The site considered here, on a DUF723 domain-containing protein from Vibrio, mixes positively charged side chains with aromatic and aliphatic ones. Arginine and lysine add to the difficulty, since each offers a charged tip for an acidic partner and a hydrocarbon stem for a nonpolar one. A binder has to present the appropriate chemistry at each point, and at a suitable distance.

Target sequence: MTILDSDSVGIKKSVNKINSTKKAAKEYFIQQATVKFNGRYDYQYIDYDNNRTPVIIVCPVHGQFEQTPSGHLRSKTGCARCSFSHRSDENRYTKEYFLVQAKKKFGDKFGYQDVDYKGMKYPVSIHCLIHGKFTATPSNHIRSKFGCLQCARDYTKHYLR

Starting binder, a 63-residue minibinder with two helices: MSEEEREELKEILAEIIEELIEISEIIQKMQEKASKKDRKILDKLYDKVFKLHEEVVDILKNV

Predicted complex (target, then binder):
Amino acid sequence: MTILDSDSVGIKKSVNKINSTKKAAKEYFIQQATVKFNGRYDYQYIDYDNNRTPVIIVCPVHGQFEQTPSGHLRSKTGCARCSFSHRSDENRYTKEYFLVQAKKKFGDKFGYQDVDYKGMKYPVSIHCLIHGKFTATPSNHIRSKFGCLQCARDYTKHYLR
Amino acid sequence: MSEEEREELKEILAEIIEELIEISEIIQKMQEKASKKDRKILDKLYDKVFKLHEEVVDILKNV
């Protein structure tokens, strides 16, 4: 009769289940937080343990701060300093904000490796994969339907005979 | 609406779209050298032209 075999297997299964559950909880938190705050915050430094252990979150305006995952999701703005600020929203619209919005809208259609970000209304160099390099403000780019004006022209030509 | 009228409408809409794109290009060139005060005005102007362009493209899709 062998009794050591099942105990060893049961311990290993329990550890793997705990690690799998923690990974799923991290991914769920990041998904929910990204949806709630429109991709505003950077979660790349999170060392996730549970909903009540503080993690490092990066505010585009105020830098790194610590907050529990549950506290972050309950907050209205996601960053306590943003809640208390009376300042202009120009500091809310960082390079990271622009890149997240642009990627969300256009996927991989554009390259941003040459962007010298000075603000949402200051022109930057953007690379269209089809039409090459062009200049637009970040504000113009993320608002536009096609991302580049030559793409807009090509779309119109598709509808003409 | 007749097919001839439909084709004429498509041509008019395409001309309007090209004009809106050209205006957008002019605004972007102005933004490259704009003062701080003018940047806000040009941003608002671009937004209005973008919204018109989007509306005309939507109309063209449905003609």
């Amino acid at each position: 009769m062998t009794i050591l075999d099942s105990d060893s297997v049961g311990i290993k299964k329990s550890v793997n289940k705990i690690n799998s559950t923690k990974k799923a909880a991290k991914e769920y938190f990041i998904q929910q937080a990204t949806v709630k705050f429109n991709g505003r915050y950077d979660y790349q430094y999170i060392d996730y343990d549970n909903n009540r252990t503080p993690v490092i979150i990066v505010c585009p305006v105020h830098g790194q701060f610590e907050q529990t995952p549950s506290g972050h999701l309950r907050s209205k703005t996601g960053c306590a300093r943003c809640s208390f600020s009376h300042r202009s929203d120009e500091n809310r619209y960082t390079k990271e904000y622009f890149l997240v919005q642009a990627k969300k809208k256009f996927g991989d259609k554009f390259g941003y490796q040459d962007v010298d970000y000075k603000g949402m209304k200051y022109p930057v160099s953007i690379h269209c994969l089809i039409h090459g390099k062009f200049t637009a403000t970040p504000s113009n780019h993320i608002r536009s339907k096609f991302g580049c004006l030559q793409c807009a022209r090509d779309y119109t030509k598709h509808y003409l005979r | 609406m007749s097919e001839e009228e439909r084709e004429e409408l498509k041509e008019i809409l395409a001309e309007i779209i090209e004009e809106l794109i050209e205006i957008s290009e002019i605004i972007q060139k102005m933004q490259e050298k704009a003062s701080k005060k003018d940047r806000k005005i040009l941003d608002k102007l671009y937004d209005k032209v973008f919204k018109l362009h989007e509306e005309v493209v939507d109309i063209l899709k449905n003609v």

All structures and outcomes below are model predictions, plausible but untested by experiment. Edits always refer to the binder, and every residue numbered above 63 belongs to the target. Each design is built on, and compared with, the current lead, which at first is the starting binder.

## Design 1: D43S

With the current lead as the baseline, D43S lowers predicted affinity for the target. In the lead, D43 on helix 2 lies against target K121, hydrogen-bonds to S139 and forms a salt bridge with R143. Serine is shorter and uncharged, so losing that ion pair is a likely cause, although the variant cannot be placed reliably on the target.

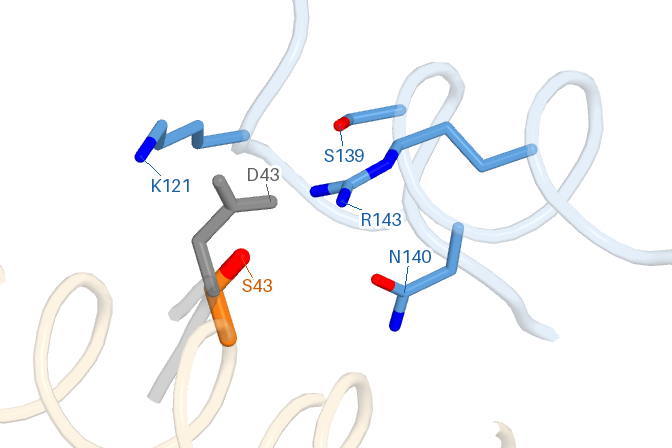
D43S near target K121, S139, N140 and R143, with the old side chain in gray, the new one in orange and target residues in blue. The close-ups each come from a single predicted structure, whose polar contacts are dashed; the text goes by what most predictions agree on, which may be fewer bonds.

## Design 2: K40Q

For the K40Q variant, the computed verdict is an equivalent binder. K40, on helix 2, only grazes target K121. Glutamine removes a positive charge and hydrogen-bonds to that lysine, but this peripheral contact brings no evident benefit, and the edit is not kept.

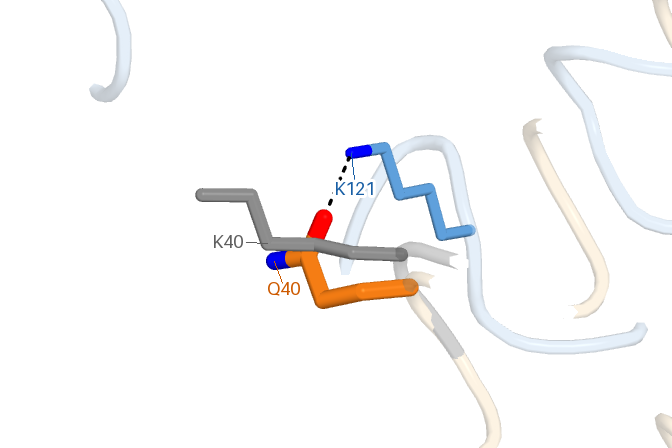
K40Q beside target K121.

## Design 3: A14M

Under A14M, predicted affinity moves downward. The methyl group of A14, on helix 1, rests against target L160. Methionine is also nonpolar but much longer, and may not fit where the helix comes this close. The model finds no dependable binding arrangement, so crowding remains an inference.

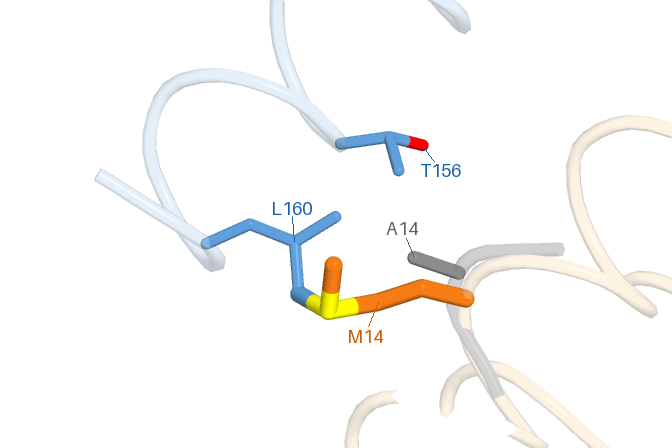
A14M with target T156 and L160.

## Design 4: I17V/L60Y

Modelled engagement of the target by the I17V/L60Y variant wanes. In the lead, I17 on helix 1 contacts target T156, and L60 on helix 2 contacts Y159. Valine shortens the first side chain, while tyrosine puts a bulky ring in place of the second. The variant's placement is uncertain, and the two effects cannot be separated.

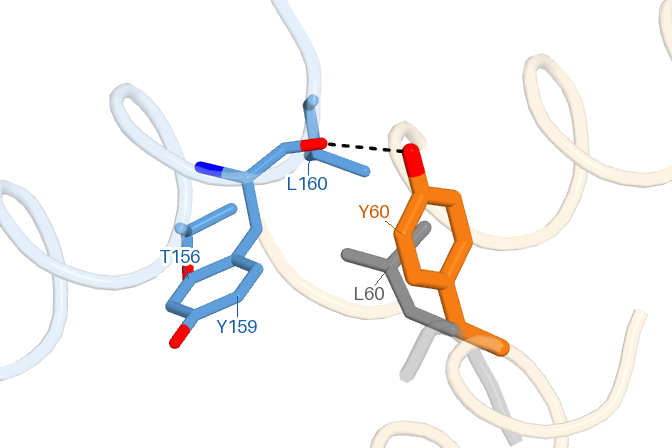
L60Y with target T156, Y159 and L160.

## Design 5: E32H

Relative to the current lead, E32H reduces predicted affinity. E32, on helix 1, sits against target P123 and T135. Histidine replaces a flexible acid with a ring, which may fit less well and makes the binder less negative opposite a basic site. No trustworthy complex emerges to test either idea.

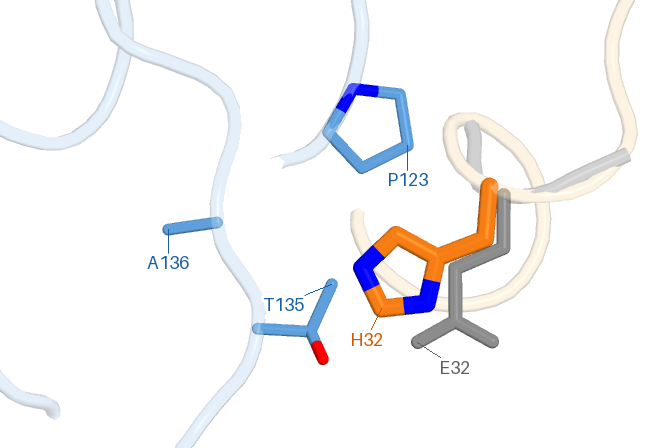
E32H near target P123, T135 and A136, with the variant laid onto the earlier design's pose.

## Design 6: S24M

The S24M variant is predicted to be an improved binder. Position 24, on helix 1, contacts target L149 both before and after the edit, but methionine offers the leucine a long nonpolar surface where serine offered a small polar one. Better hydrophobic burial is the probable explanation. On helix 2, Y46 also gains contact with target R143, and E54 with K145. This design becomes the current lead.

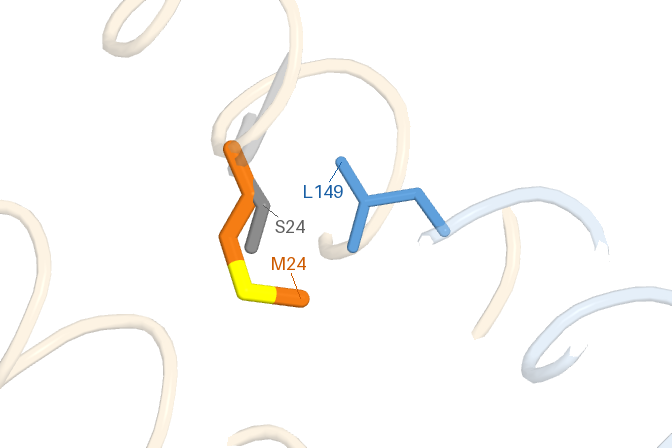
S24M against target L149.

## Design 7: I21L/E32S/R39F

Under I21L/E32S/R39F, computed affinity falls sharply. In the lead, I21 on helix 1 rests on target A152 and R153, E32 on T135, and R39 of helix 2 on Y122. The edits move a side-chain branch, truncate an acid and exchange a cation for an aromatic ring. The variant has no well-defined position on the target, and no single edit can be blamed.

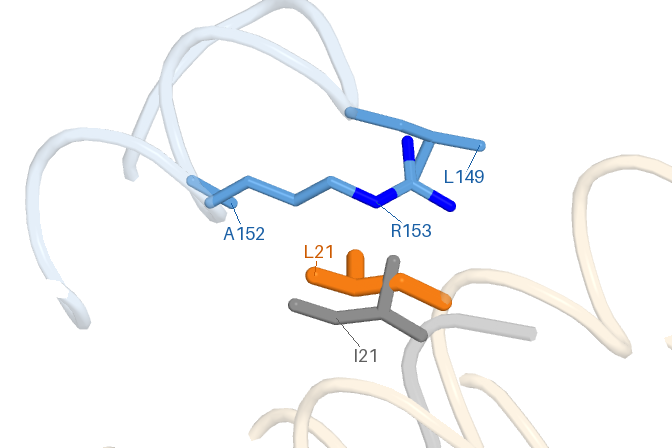
I21L with target L149, A152 and R153.

## Design 8: E18M/K61M

Predicted engagement by the E18M/K61M variant intensifies. On helix 1, E18 gives up its salt bridge with target R153, while M18 stays against that arginine and also reaches T156. On helix 2, K61 contacts Y159 but lies close to the like charge of target K145, whereas M61 nestles against K145 and Y155. Relief of repulsion and added nonpolar contact could both contribute.

The binder also shifts. K10 and A14 meet target Y159 and E11 meets R161, while E25 leaves L149 and Q31 leaves T137 and N140. Both edits pass into the current lead.

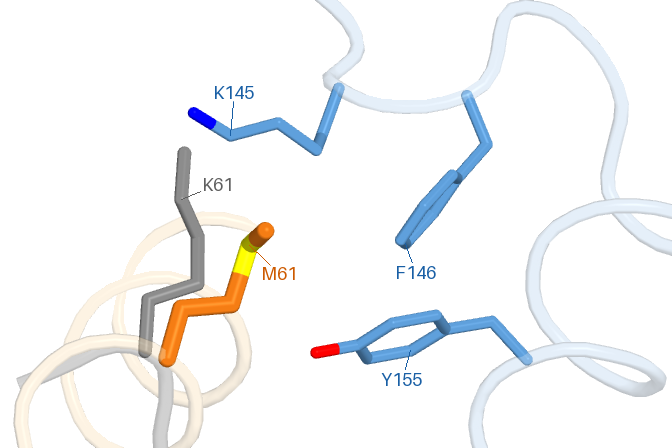
K61M with target K145, F146 and Y155, the old binder laid onto the new pose.

## Design 9: A14P/I21D

Against the current lead, A14P/I21D greatly lowers predicted affinity. P14 retains alanine's contacts with target Y159 and L160, but proline lacks the amide hydrogen that a helix needs for its backbone bonding. D21 forms a salt bridge with R153 in place of isoleucine's packing against A152 and R153. F50 and L60 gain contacts, but M18 loses R153, E25 loses Q150 and F50 loses R143. Helix distortion and a charge in a nonpolar position are both plausible costs.

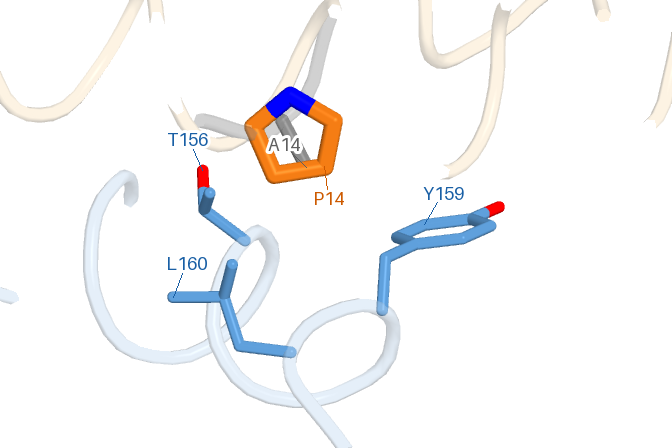
A14P with target T156, Y159 and L160.

## Design 10: D58E

The D58E variant comes out as an equivalent binder in the model. D58, on helix 2, forms a salt bridge with target K145, whereas the longer glutamate holds no persistent contact. The ion pair therefore seems to contribute little. The lead is unchanged.

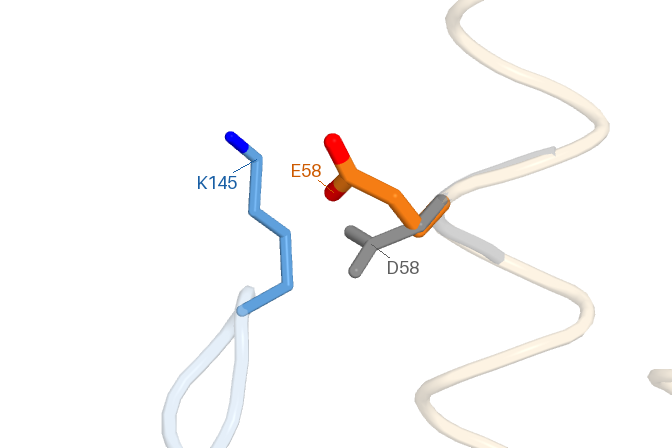
D58E near target K145.

## Design 11: E15Q/L60Y

Under E15Q/L60Y, expected affinity drops steeply. Position 15, on helix 1, only brushes target L160 as either residue, though the edit removes a negative charge. Y60 keeps leucine's contact with Y159 and adds Y155, but A14 loses Y159 and V57 loses F146. The larger ring may be displacing neighboring contacts. This would fit design 4, although L60Y is not tested alone in either case.

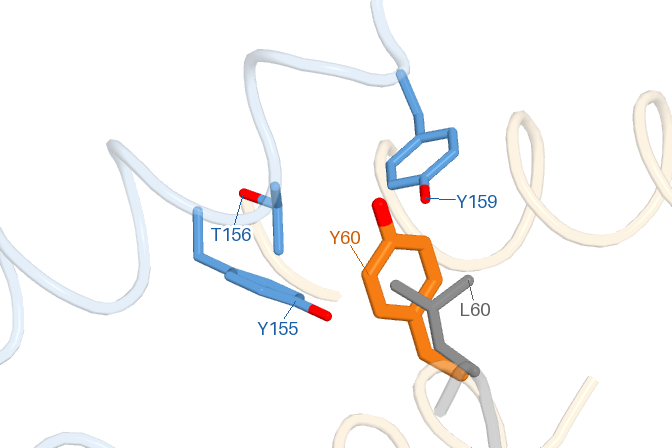
L60Y with target Y155, T156 and Y159.

## Design 12: I21L/Y46R/E54D

Modelled engagement by the I21L/Y46R/E54D variant wanes markedly. L21 still contacts target A152 and R153, and adds a backbone hydrogen bond with R153. Position 46, on helix 2, remains marginal but now brings a positive charge toward a basic surface. E54 lies against S144 and hydrogen-bonds to the K145 backbone, whereas the shorter D54 only skims R143 and K145. E25 also loses its bond to Q150. The lost reach at 54 is one likely cost, but I21L, shared with design 7, cannot be cleared.

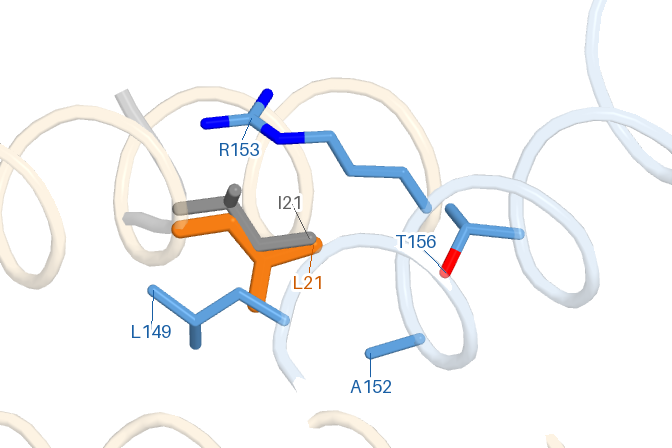
I21L with target L149, A152, R153 and T156.

## Design 13: E11R/E22D/D58E

With the current lead as the baseline, E11R/E22D/D58E raises predicted affinity. On helix 1, E22 has no lasting target contact, while D22 forms a salt bridge with R153. R11 gives up glutamate's salt bridge with R161 and only grazes Y159 and L160. E58 again lets go of K145, and A14 loses Y159.

Since D58E alone makes little difference in design 10, the gain probably arises on helix 1. The new ion pair is the clearest candidate, but it is not isolated from E11R. All three edits enter the current lead.

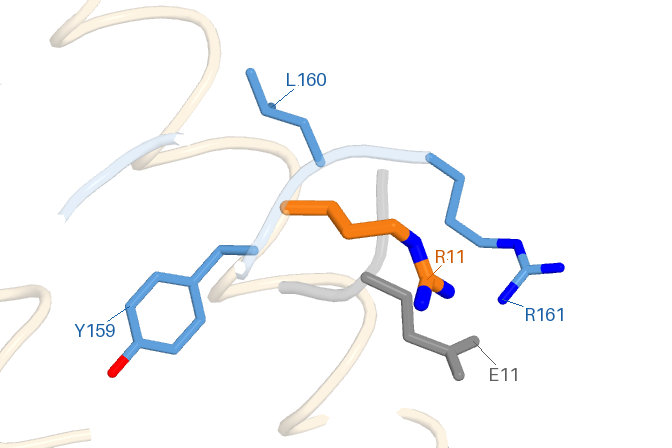
E11R with target Y159, L160 and R161.

## Design 14: M18E/F50Q/M61L

The computed verdict on M18E/F50Q/M61L is an impaired binder. E18 recovers a salt bridge with target R153 but lacks methionine's packing along R153, T156 and K157. On helix 2, Q50 keeps phenylalanine's contacts with R143 and S144 but not N140. L61 retains Y155 and exchanges K145 for Y159, including a backbone hydrogen bond.

The binder shifts, restoring the E25 and Q31 contacts lost in design 8, while K10, A14 and Q28 lose contacts. The new polar bonds apparently do not repay the lost nonpolar surface.

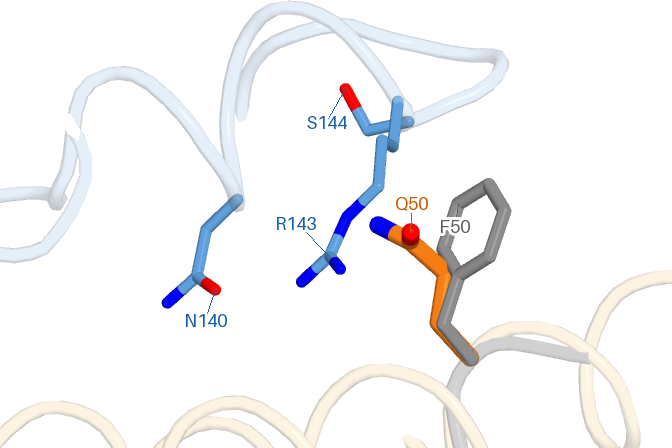
F50Q with target N140, R143 and S144, the old binder laid onto the new pose.

## Design 15: A14H/I17S/M61W

Under A14H/I17S/M61W, predicted affinity moves far downward. H14 trades alanine's contact with target L160 for T156, hydrogen-bonding to its backbone. S17 scarcely reaches T156, against which isoleucine packs. W61 loses K145 and only brushes Y155. In addition, L60 leaves Y159 and D47 loses its hydrogen bond to N140. Together the edits appear to spoil the close nonpolar fit at this end of the binder.

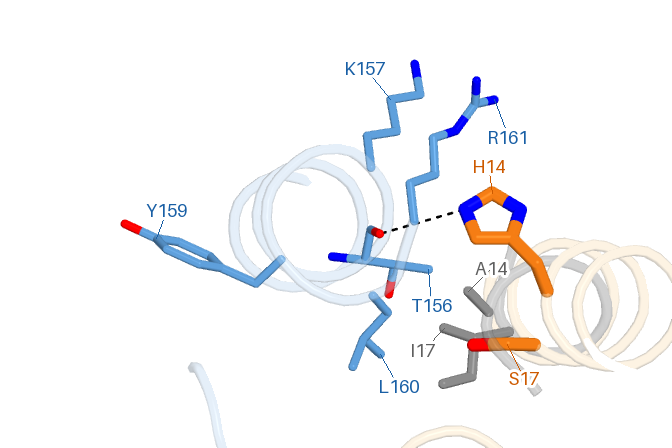
A14H and I17S with target T156, K157, Y159, L160 and R161.

## Design 16: F50M/M61W

Computed engagement by the F50M/M61W variant weakens greatly. M50 touches the same target residues as phenylalanine: N140, R143 and S144. W61 this time keeps K145 and Y155 and adds a hydrogen bond to Y155. A14 and Y46 gain contacts, while Q28 and D47 lose their hydrogen bonds to the T135 backbone and N140. These changes do not readily explain so large a loss, though tryptophan at 61 is shared with design 15.

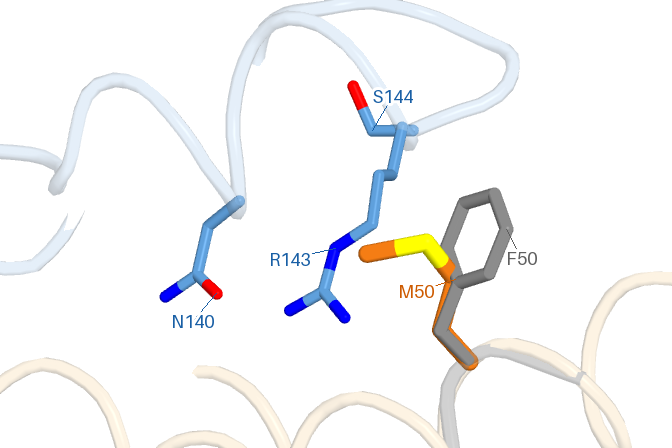
F50M with target N140, R143 and S144, the old binder laid onto the new pose.

## Design 17: F50Y

Compared with the current lead, F50Y lowers predicted affinity. Y50 hydrogen-bonds to the backbone of target N140 and S144 and still lies against both, but loses phenylalanine's contact with R143. A14 regains Y159. Accommodating the hydroxyl may draw the ring away from the arginine, and the new bonds may only replace those otherwise made with water.

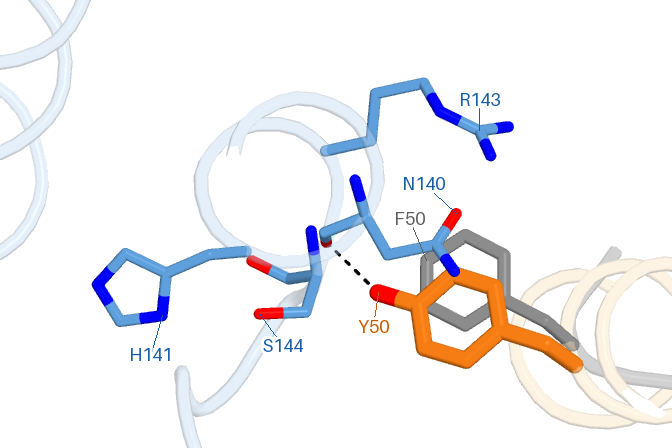
F50Y with target N140, H141, R143 and S144.

## Design 18: A14T/M18E/F50Q

The A14T/M18E/F50Q variant is predicted to be an impaired binder. T14 preserves the contact with target L160. E18 again swaps broad packing for a salt bridge with R153, and Q50 retains only S144. The binder shifts much as in design 14, with E25 and Q31 gaining contacts and K10, Q28 and D47 losing them. The repeated outcome points to the shared M18E/F50Q pair, without distinguishing between the two edits.

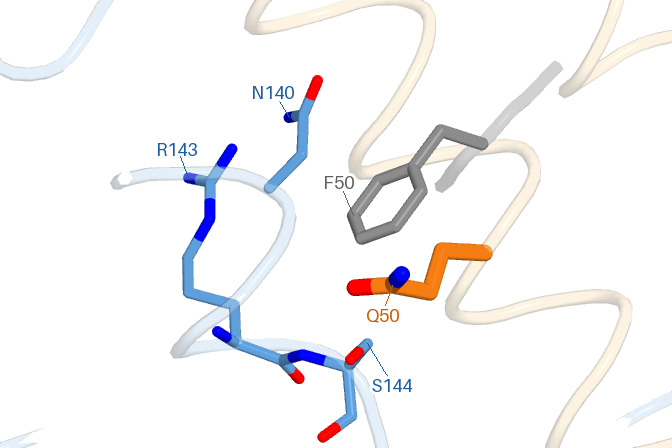
F50Q with target N140, R143 and S144.

## The final design

Design 13 is the best overall, carrying E11R/E18M/E22D/S24M/D58E/K61M. Its interface is modelled with confidence, and its predicted affinity is far above that of the starting binder.

Final sequence: MSEEEREELKRILAEIIMELIDIMEIIQKMQEKASKKDRKILDKLYDKVFKLHEEVVEILMNV

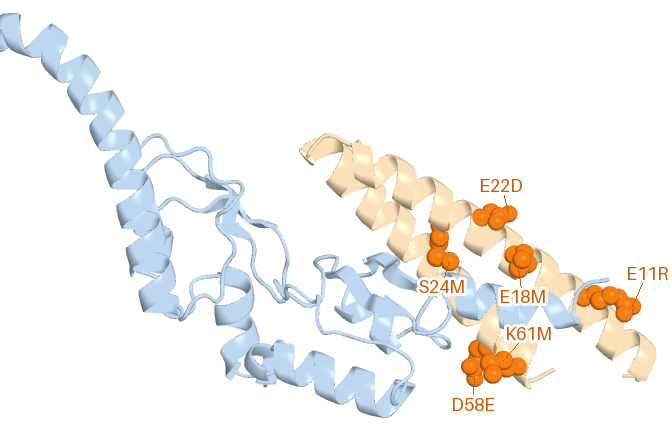
The final complex, with the target in pale blue, the binder in pale orange and side chains that differ from the start as orange spheres.

## What the predictions favor

On helix 1, the predictions favor a nonpolar face along the target's helical segment: small A14 against L160, I17 against T156, M18 along R153 to K157, I21 against A152 and R153, and M24 against L149. Of these, only M24 is shown to be a gain in isolation. Acids suit the edge of this face, where D22 and E25 pair with the charged tip of R153.

On helix 2, they favor phenylalanine at 50 against target N140, R143 and S144, and medium-sized nonpolar residues at 57, 60 and 61 against K145, F146, Y155 and Y159. E54 has the length to reach the K145 backbone, while D47 and, on helix 1, Q28 supply further hydrogen bonds. D43 and E32 matter in the starting pose and are worth retaining, although neither is among the final contacts.

The predictions argue against bulk or proline at 14, a charge at 21, a hydroxyl on the ring at 50, large aromatics at 60 or 61, and a positive charge beside target K145, though much of this rests on combined edits. An extra hydrogen bond or salt bridge is not enough to raise predicted affinity here, particularly when it comes at the expense of nonpolar packing.